# How can a nanobody grip the helical face of a Ner-type DNA-binding domain?

What does this site ask of a binder? The target is the Ner winged helix-turn-helix DNA-binding domain-containing protein from Alphaproteobacteria. Its helices present charged K19, D25, R28 and E54 beside greasy A29, L50, A51 and M55 and aromatic Y30, while G20, L21, G31 and S57 lie in loops. A binder must cover the oily patches without leaving the charges unanswered.

Target sequence: MARTADMVPAEIRFRLNSKGLTFADVDRAYGLKDGTARKAARQPHIDGELAIAEMLSCSPRELWPSRFGVGGKRLKPQPVKNYTDPPRLSHRQKQRAA

The binder is a nanobody, numbered sequentially along the chain.

Starting nanobody: QVQLVESGGGSVQAGGSLRLSCAASGTDGSIYIMGWFRQAPGKEREGVAALVTPSGRTYYADSVKGRFTVSLDNAKNTVYLQMNSLKPEDTALYYCAAGDFISGLYLTPSNFKYWGQGTQVTVSA

Folding the sequences together gives this model.
Amino acid sequence: MARTADMVPAEIRFRLNSKGLTFADVDRAYGLKDGTARKAARQPHIDGELAIAEMLSCSPRELWPSRFGVGGKRLKPQPVKNYTDPPRLSHRQKQRAA
Amino acid sequence: QVQLVESGGGSVQAGGSLRLSCAASGTDGSIYIMGWFRQAPGKEREGVAALVTPSGRTYYADSVKGRFTVSLDNAKNTVYLQMNSLKPEDTALYYCAAGDFISGLYLTPSNFKYWGQGTQVTVSA
């Protein structure tokens, strides 16, 4: 089945959990910085995308079609809408909210 | 402590088949990749097949593609190597290996932390 919309982070977590994995397990298995897989599920992050996709037996395009364009190439730069929670400078100065 | 025990080795004529088993014990859920390696006398250990345990995705050396199949039975904590159409060149000591880390170099021995003692496979012409 082909996806036309990105898989939401809750479903990604659910599918990982069904394999006995958490986002932290993905980080550990691939030597990623803590929080990387969870971040990749929510917004563009290439290393986390590749790790999640491997663990779920998918390609990254199958999970996040919005991050890819013509010919299946990953978009550079990513559309601003793919960063649903990234306030620019104020986010960096006030990283207190979840 | 993770321990790996291979079995199923033996002698067979060219064109024959063997199935190797590797029983794993002492795991704590941090094993993410399992593989089979082999070493002929006077040669370096080389990767044969690997399986990413949570996804089931498999990787093979070019020399064995289409002839060998790696699989995992999670209920028994046992990985298998089905070897078909065996050739004299497949003669080697076969090792089971497990890793707690995935680097993208799926058939490189240094990426595997735990090793079995090996089981001999001998293929006669």

In the starting model, the binder's Y32 (CDR1) rests on the target's A29 and M55. From CDR2, P54, S55, R57 and Y59 reach K19, L21, E54, M55 and S57. From CDR3, F101 and I102 cover A29, Y30 and G31. Structures and binding verdicts alike are computed by structure prediction; none has been measured. Each round is compared with the best design so far, the reference.

## 1. Y32->F + V52->I

What happens when Y32 in CDR1 loses its hydroxyl and V52 in CDR2 gains a carbon?

Result: Predicted affinity is lower, so the reference stays as it was. Y32 had rested on the target's A29 and M55, while V52 only grazed E54 and M55. The new model gives no reliable placement, so the fate of these contacts is unknown. Both changes are mild, and the contacts do not explain the drop.

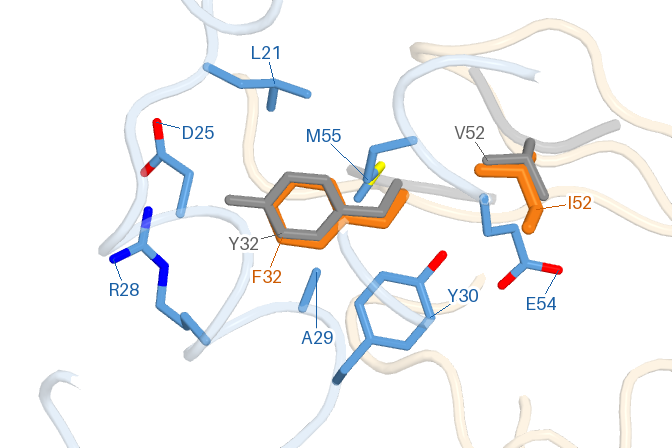
Close-up of Y32->F + V52->I, with the old side chains gray, the new ones orange and target residues including A29, E54 and M55 blue. Each close-up shows one of several predicted models, with close polar atoms joined by dashes; the text follows the consensus of the predictions, so the two can differ.

## 2. P54->E + R57->G + I102->T

Can CDR2 take an acid at 54 and a bare glycine at 57 while CDR3 takes a small polar residue at 102?

Result: Predicted affinity is much lower, and the reference is unchanged. P54 had bonded to K19 through its backbone and covered L21 and M55; R57 had formed a salt bridge with E54; I102 had shared a backbone hydrogen bond with A29 and covered Y30. The variant's pose is too uncertain to read. A likely contributor is the loss of R57's positive charge opposite E54, though the three replacements cannot be separated.

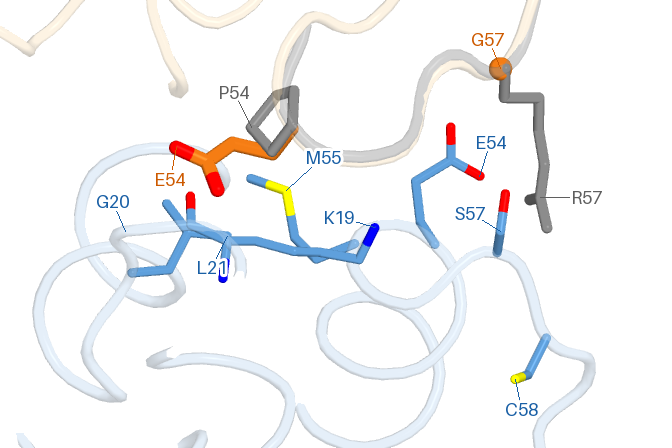
Close-up of P54->E and R57->G, the variant laid onto the earlier design's pose, near target residues K19, L21, E54 and S57.

## 3. S55->G + Y59->M + F101->R

How does the interface respond when S55 and Y59 in CDR2 become glycine and methionine, and F101 in CDR3 becomes arginine?

Result: The reference holds, because predicted affinity is lower. S55 had touched M55 and S57, Y59 had hydrogen-bonded to E54, and F101 had covered Y30 and G31. No trustworthy pose replaces that picture. Methionine cannot offer E54 the hydrogen bond that tyrosine did, which may be part of the cost, but the round does not isolate it.

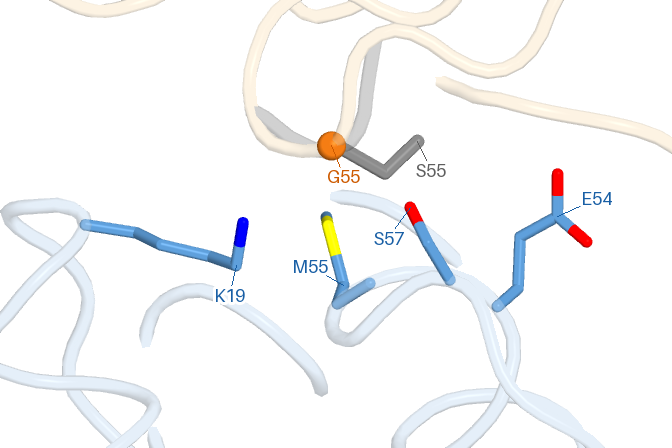
Close-up of S55->G beside target residues K19, E54, M55 and S57.

## 4. Y32->F + Y106->D

What if Y32->F is paired with an acid in place of the aromatic Y106 in CDR3?

Result: Predicted affinity is much lower; neither replacement is kept. In the reference Y32 lay on A29 and M55, and Y106 made only light contact with E54. The new pose cannot be relied on. One plausible reason is that D106 brings a negative charge toward the negative E54.

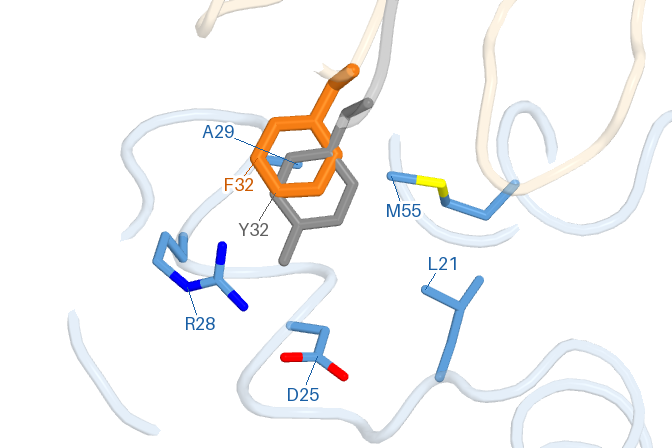
Close-up of Y32->F near target residues R28, A29 and M55.

## 5. V52->I + P54->K + G104->R

What do a larger aliphatic residue at 52, a lysine at 54 and an arginine at CDR3 position 104 do together?

Result: Predicted affinity is much higher, and all three replacements enter the reference. I52 now sits firmly against E54. K54 keeps P54's contact with L21 but gives up those with K19 and M55, and R104 just reaches L50, where G104 had touched nothing steadily. Elsewhere, Y106 gains a hydrogen bond and packing with E54, and S55 gains a backbone bond to S57, while R57 loses its salt bridge and Y32 leaves M55. The added positive charge may suit the acidic E54, but no single replacement earns the credit.

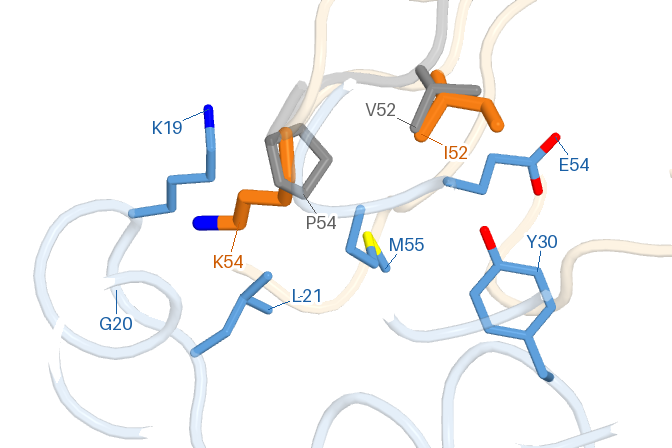
Close-up of P54->K and V52->I, with target residues K19, L21, E54 and M55 drawn.

## 6. R57->T + F101->I

Can a short threonine stand in for R57, and a branched aliphatic for F101?

Result: Both replacements join the reference, as predicted affinity is higher. R57 had already been reduced to a light touch on E54 and C58, and T57 is equally light on E54 and S57. I101 only brushes R28, A29, Y30 and G31, where F101 had covered Y30 and G31 more fully. The one clear gain is R104 settling against Y30. These contacts do not fully account for the improvement.

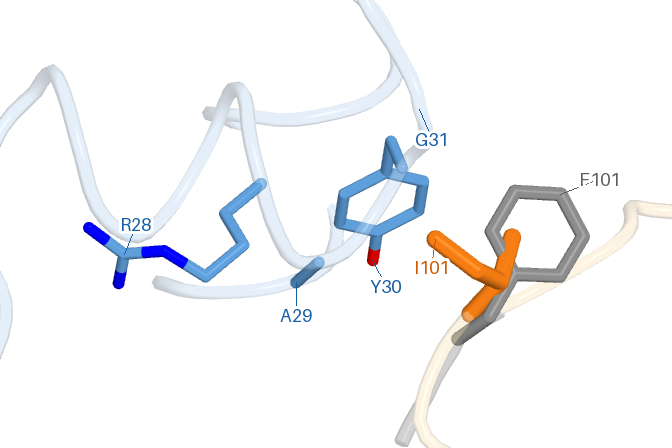
Close-up of F101->I near target residues R28, A29, Y30 and G31.

## 7. I52->Y + R104->P

Does the site accept an aromatic at 52 and a rigid, uncharged proline at 104?

Result: Predicted affinity is much lower, and the reference keeps I52 and R104. There, I52 lies on E54, while R104 covers Y30 and L50 and forms a salt bridge with E54. The variant yields no dependable pose. Proline cannot supply the charge for that salt bridge, a probable part of the loss, though tyrosine at 52 may also contribute.

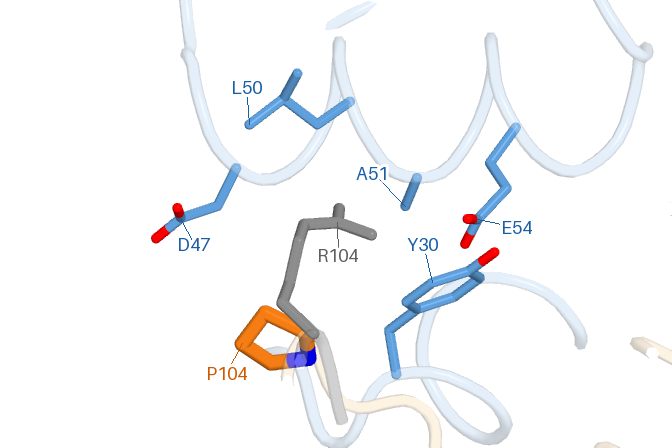
Close-up of R104->P, the variant laid onto the earlier design's pose, near target residues Y30, L50 and E54.

## 8. Y32->F + D100->Y

What follows when Y32->F is joined by a bulky aromatic in place of the acidic D100 in CDR3?

Result: The pair is dropped, with predicted affinity much lower. Y32 had by now formed a hydrogen bond to R28 while resting on A29, and D100 had lightly touched both. The variant's placement is unclear. Phenylalanine cannot make the hydrogen bond and tyrosine removes a negative charge near the positive R28, so either may matter.

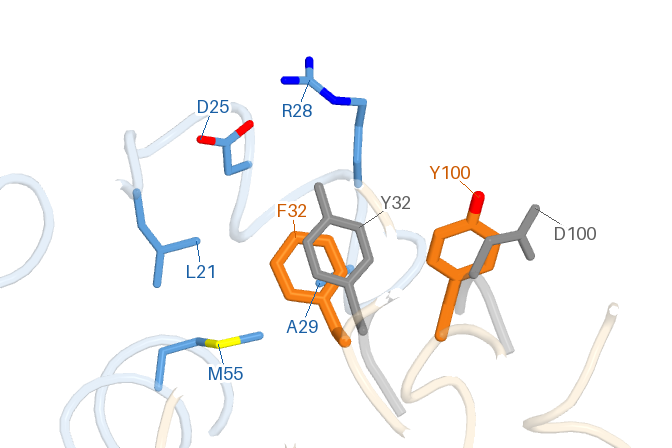
Close-up of Y32->F and D100->Y around target residues D25, R28 and A29.

## 9. T57->N + Y106->N

How do two asparagines fare, one at CDR2 position 57 and one at CDR3 position 106?

Result: Predicted affinity is much lower, so T57 and Y106 remain. This time the contacts can be read. N57 gains hydrogen bonds to E54's backbone and to S57, where T57 had only grazed them. N106, however, makes no steady contact, whereas Y106 had both packed on and hydrogen-bonded to E54. R104 also loses Y30, L50 and its salt bridge with E54. The losses in CDR3 probably outweigh the gain in CDR2.

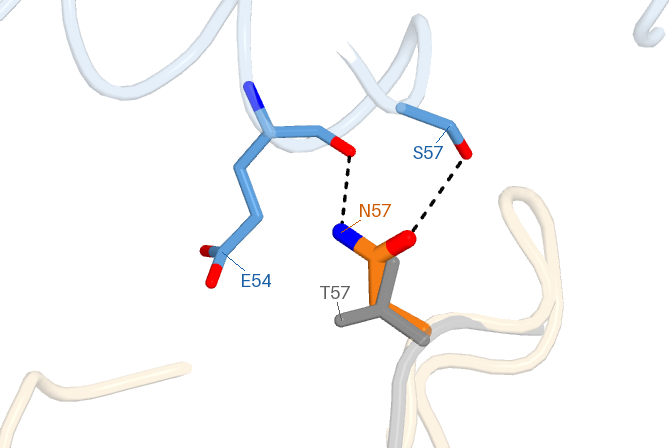
Close-up of T57->N beside target residues E54 and S57.

## 10. R104->K + Y106->G

Is positive charge at 104 enough if arginine becomes lysine while Y106 shrinks to glycine?

Result: Predicted affinity is much lower, and the reference stands. K104 and G106 both lack steady contacts, so R104's hold on Y30, L50 and E54 disappears along with Y106's hold on E54. I102 picks up contact with A29, evidently too little to compensate. Glycine has no side chain to replace the tyrosine; whether lysine would work beside an intact Y106 is untested.

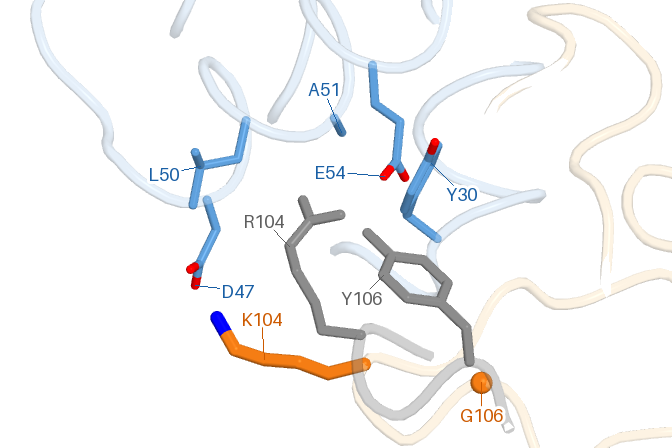
Close-up of R104->K and Y106->G near target residues Y30, L50 and E54.

## 11. S55->D + Y59->V

What if CDR2 carries an acid at 55 and an aliphatic at 59?

Result: Neither replacement is kept, since predicted affinity is much lower. S55 had packed on M55 and bonded to S57 through its backbone, and Y59 had hydrogen-bonded to E54. The model no longer settles on a pose. Valine has no polar group to offer E54, which may explain some of the fall; the part played by D55 cannot be separated.

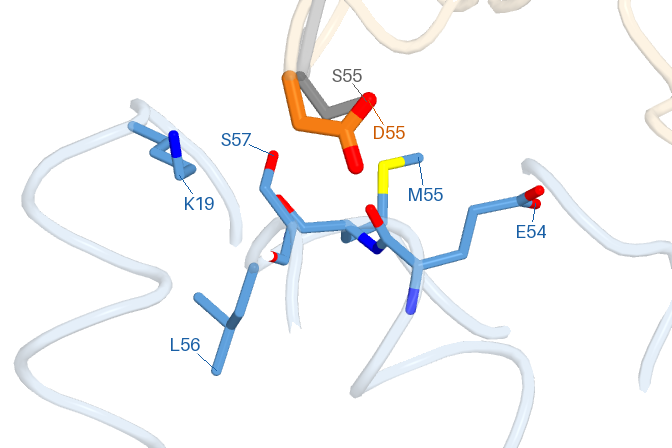
Close-up of S55->D, the variant laid onto the earlier design's pose, near target residues E54, M55 and S57.

## 12. Y32->I + I102->F

Can an aliphatic at 32 and an aromatic at 102 trade characters across CDR1 and CDR3?

Result: Predicted affinity is much lower, leaving the reference untouched. Y32 had hydrogen-bonded to R28 and covered A29; I102 had covered Y30 and shared a backbone bond with A29. No firm pose emerges for the variant. The larger F102 may fit poorly where isoleucine sat, but I32 changes at the same time.

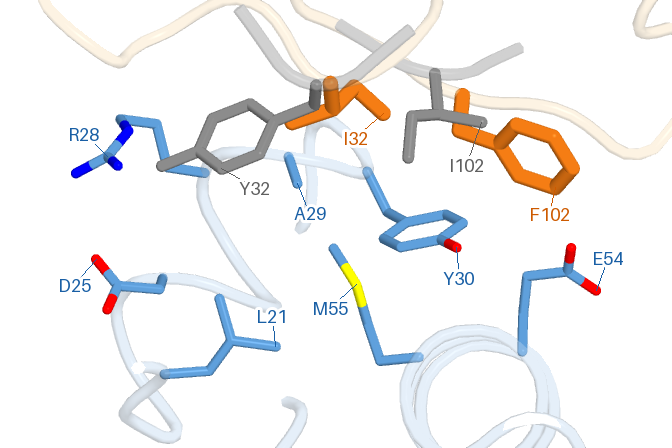
Close-up of I102->F and Y32->I, with target residues R28, A29 and Y30 drawn.

## 13. Y32->F + T57->N

What happens when Y32->F and T57->N are made together, with Y106 left in place?

Result: Predicted affinity is higher, and both replacements enter the reference. F32 gives up the hydrogen bond to R28 but packs on both R28 and A29. N57 hydrogen-bonds to E54's backbone and to S57, and also packs on S57, where T57 had made only light contact. Asparagine's polar side chain plausibly suits this edge better, though the benefit belongs to the pair. N57 made the same hydrogen bonds in round 9, which points to Y106->N as the likelier problem there.

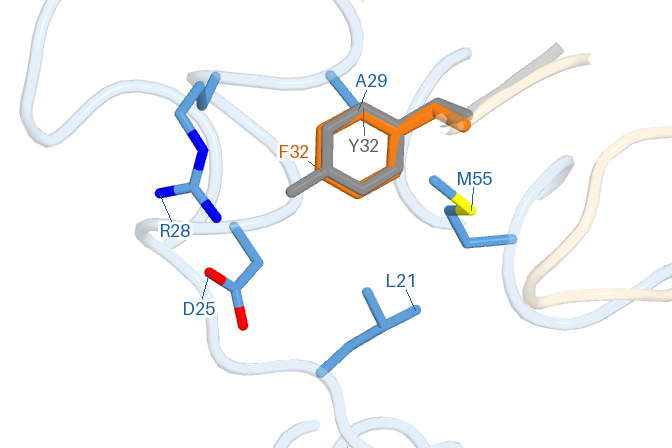
Close-up of Y32->F near target residues R28, A29 and M55.

## 14. I52->Y + N57->R + Y106->F

How does the reference take an aromatic at 52, a return to arginine at 57 and the loss of Y106's hydroxyl?

Result: All three are set aside because predicted affinity is much lower. I52 had packed on E54, N57 had bonded to E54's backbone and S57, and Y106 had both packed on and hydrogen-bonded to E54. The variant's pose is not reliable. Phenylalanine cannot keep that last hydrogen bond, one possible cause among three.

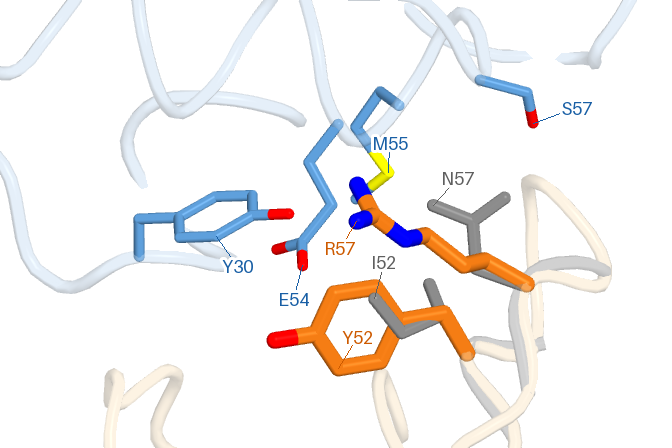
Close-up of I52->Y and N57->R, the variant laid onto the earlier design's pose, near target residues E54, M55 and S57.

## 15. F32->R + K54->Q + S55->N

Will CDR1 accept a positive charge at 32 while CDR2 loses one at 54 and gains a larger polar residue at 55?

Result: Predicted affinity is much lower, and the reference does not change. F32 had packed on R28 and A29, K54 on L21, and S55 on M55, with a backbone bond to S57. None of this can be traced in the uncertain new model. R32 would put like charge near R28, a reasonable suspect, but the other two replacements remain possible causes.

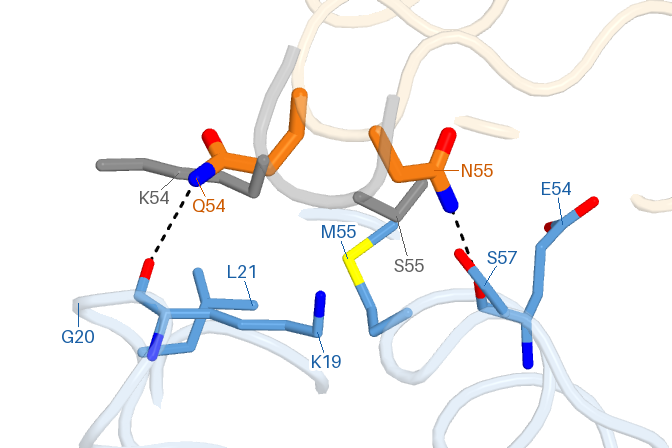
Close-up of S55->N and K54->Q, with target residues K19, L21, M55 and S57 drawn.

## 16. I52->P + Y59->E + I102->V

What do a proline at 52, an acid at 59 and a slightly smaller aliphatic at 102 do to the reference?

Result: Predicted affinity is much lower, so none is adopted. I52 had packed on E54, Y59 had hydrogen-bonded to it, and I102 had covered Y30 while sharing a backbone bond with A29. The new pose is unresolved. E59 would face E54 with like charge, probably an unfavorable pairing, though the round does not isolate it.

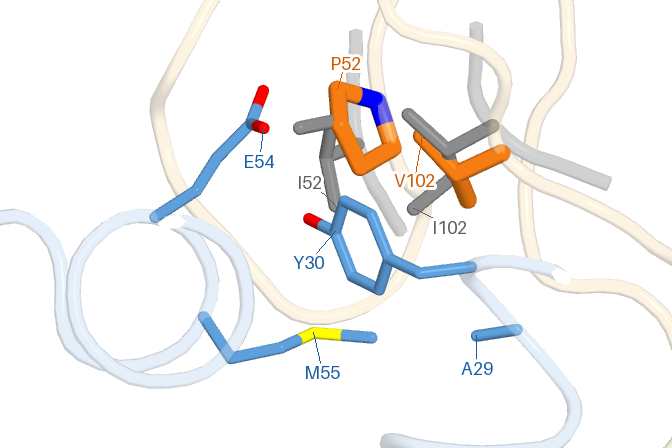
Close-up of I102->V and I52->P near target residues A29, Y30 and E54.

## What does this target want from a binder?

The best design overall is the reference from round 13, with predicted affinity much higher than the start. It carries Y32->F, V52->I, P54->K, R57->N, F101->I and G104->R.

Final nanobody: QVQLVESGGGSVQAGGSLRLSCAASGTDGSIFIMGWFRQAPGKEREGVAALITKSGNTYYADSVKGRFTVSLDNAKNTVYLQMNSLKPEDTALYYCAAGDIISRLYLTPSNFKYWGQGTQVTVSA

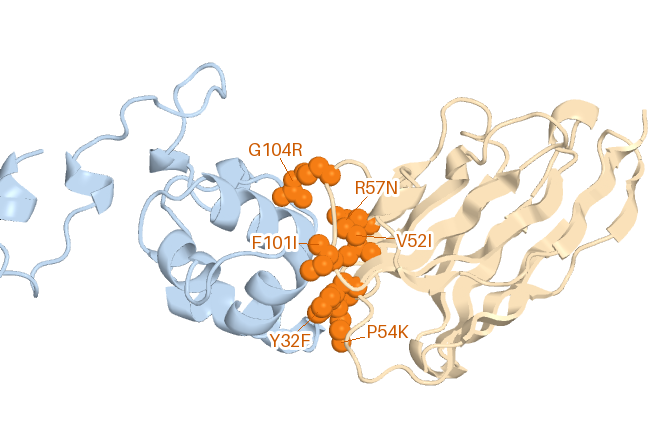
The whole final complex, target pale blue and binder pale orange, with the side chains that differ from the start as orange spheres.

Which positions carry the modelled interface? Much of it centers on the target's E54. The predictions favor I52 packing against it, Y59 and Y106 hydrogen-bonding to it, and N57 bonding to its backbone and to S57. Every replacement tried at 59 or 106 comes with lower predicted affinity, always in company, so keeping both tyrosines is the cautious choice.

What kind of side chain suits the rest? At 32, a flat aromatic on R28 and A29 is favored; phenylalanine fails in three earlier combinations and succeeds only alongside N57, so its value depends on context. At 54, lysine over L21 appears in the best design, while glutamate and glutamine appear only in losing combinations. Small S55 belongs by M55 and S57, and aliphatic I102 by A29 and Y30. At 104, arginine is favored, with L50 its steady contact in the final model.

What should be avoided? The predictions advise against acids near E54, aromatics or proline at 52, and proline at 104. These warnings come from combined replacements, so they are leads to test singly, not settled rules.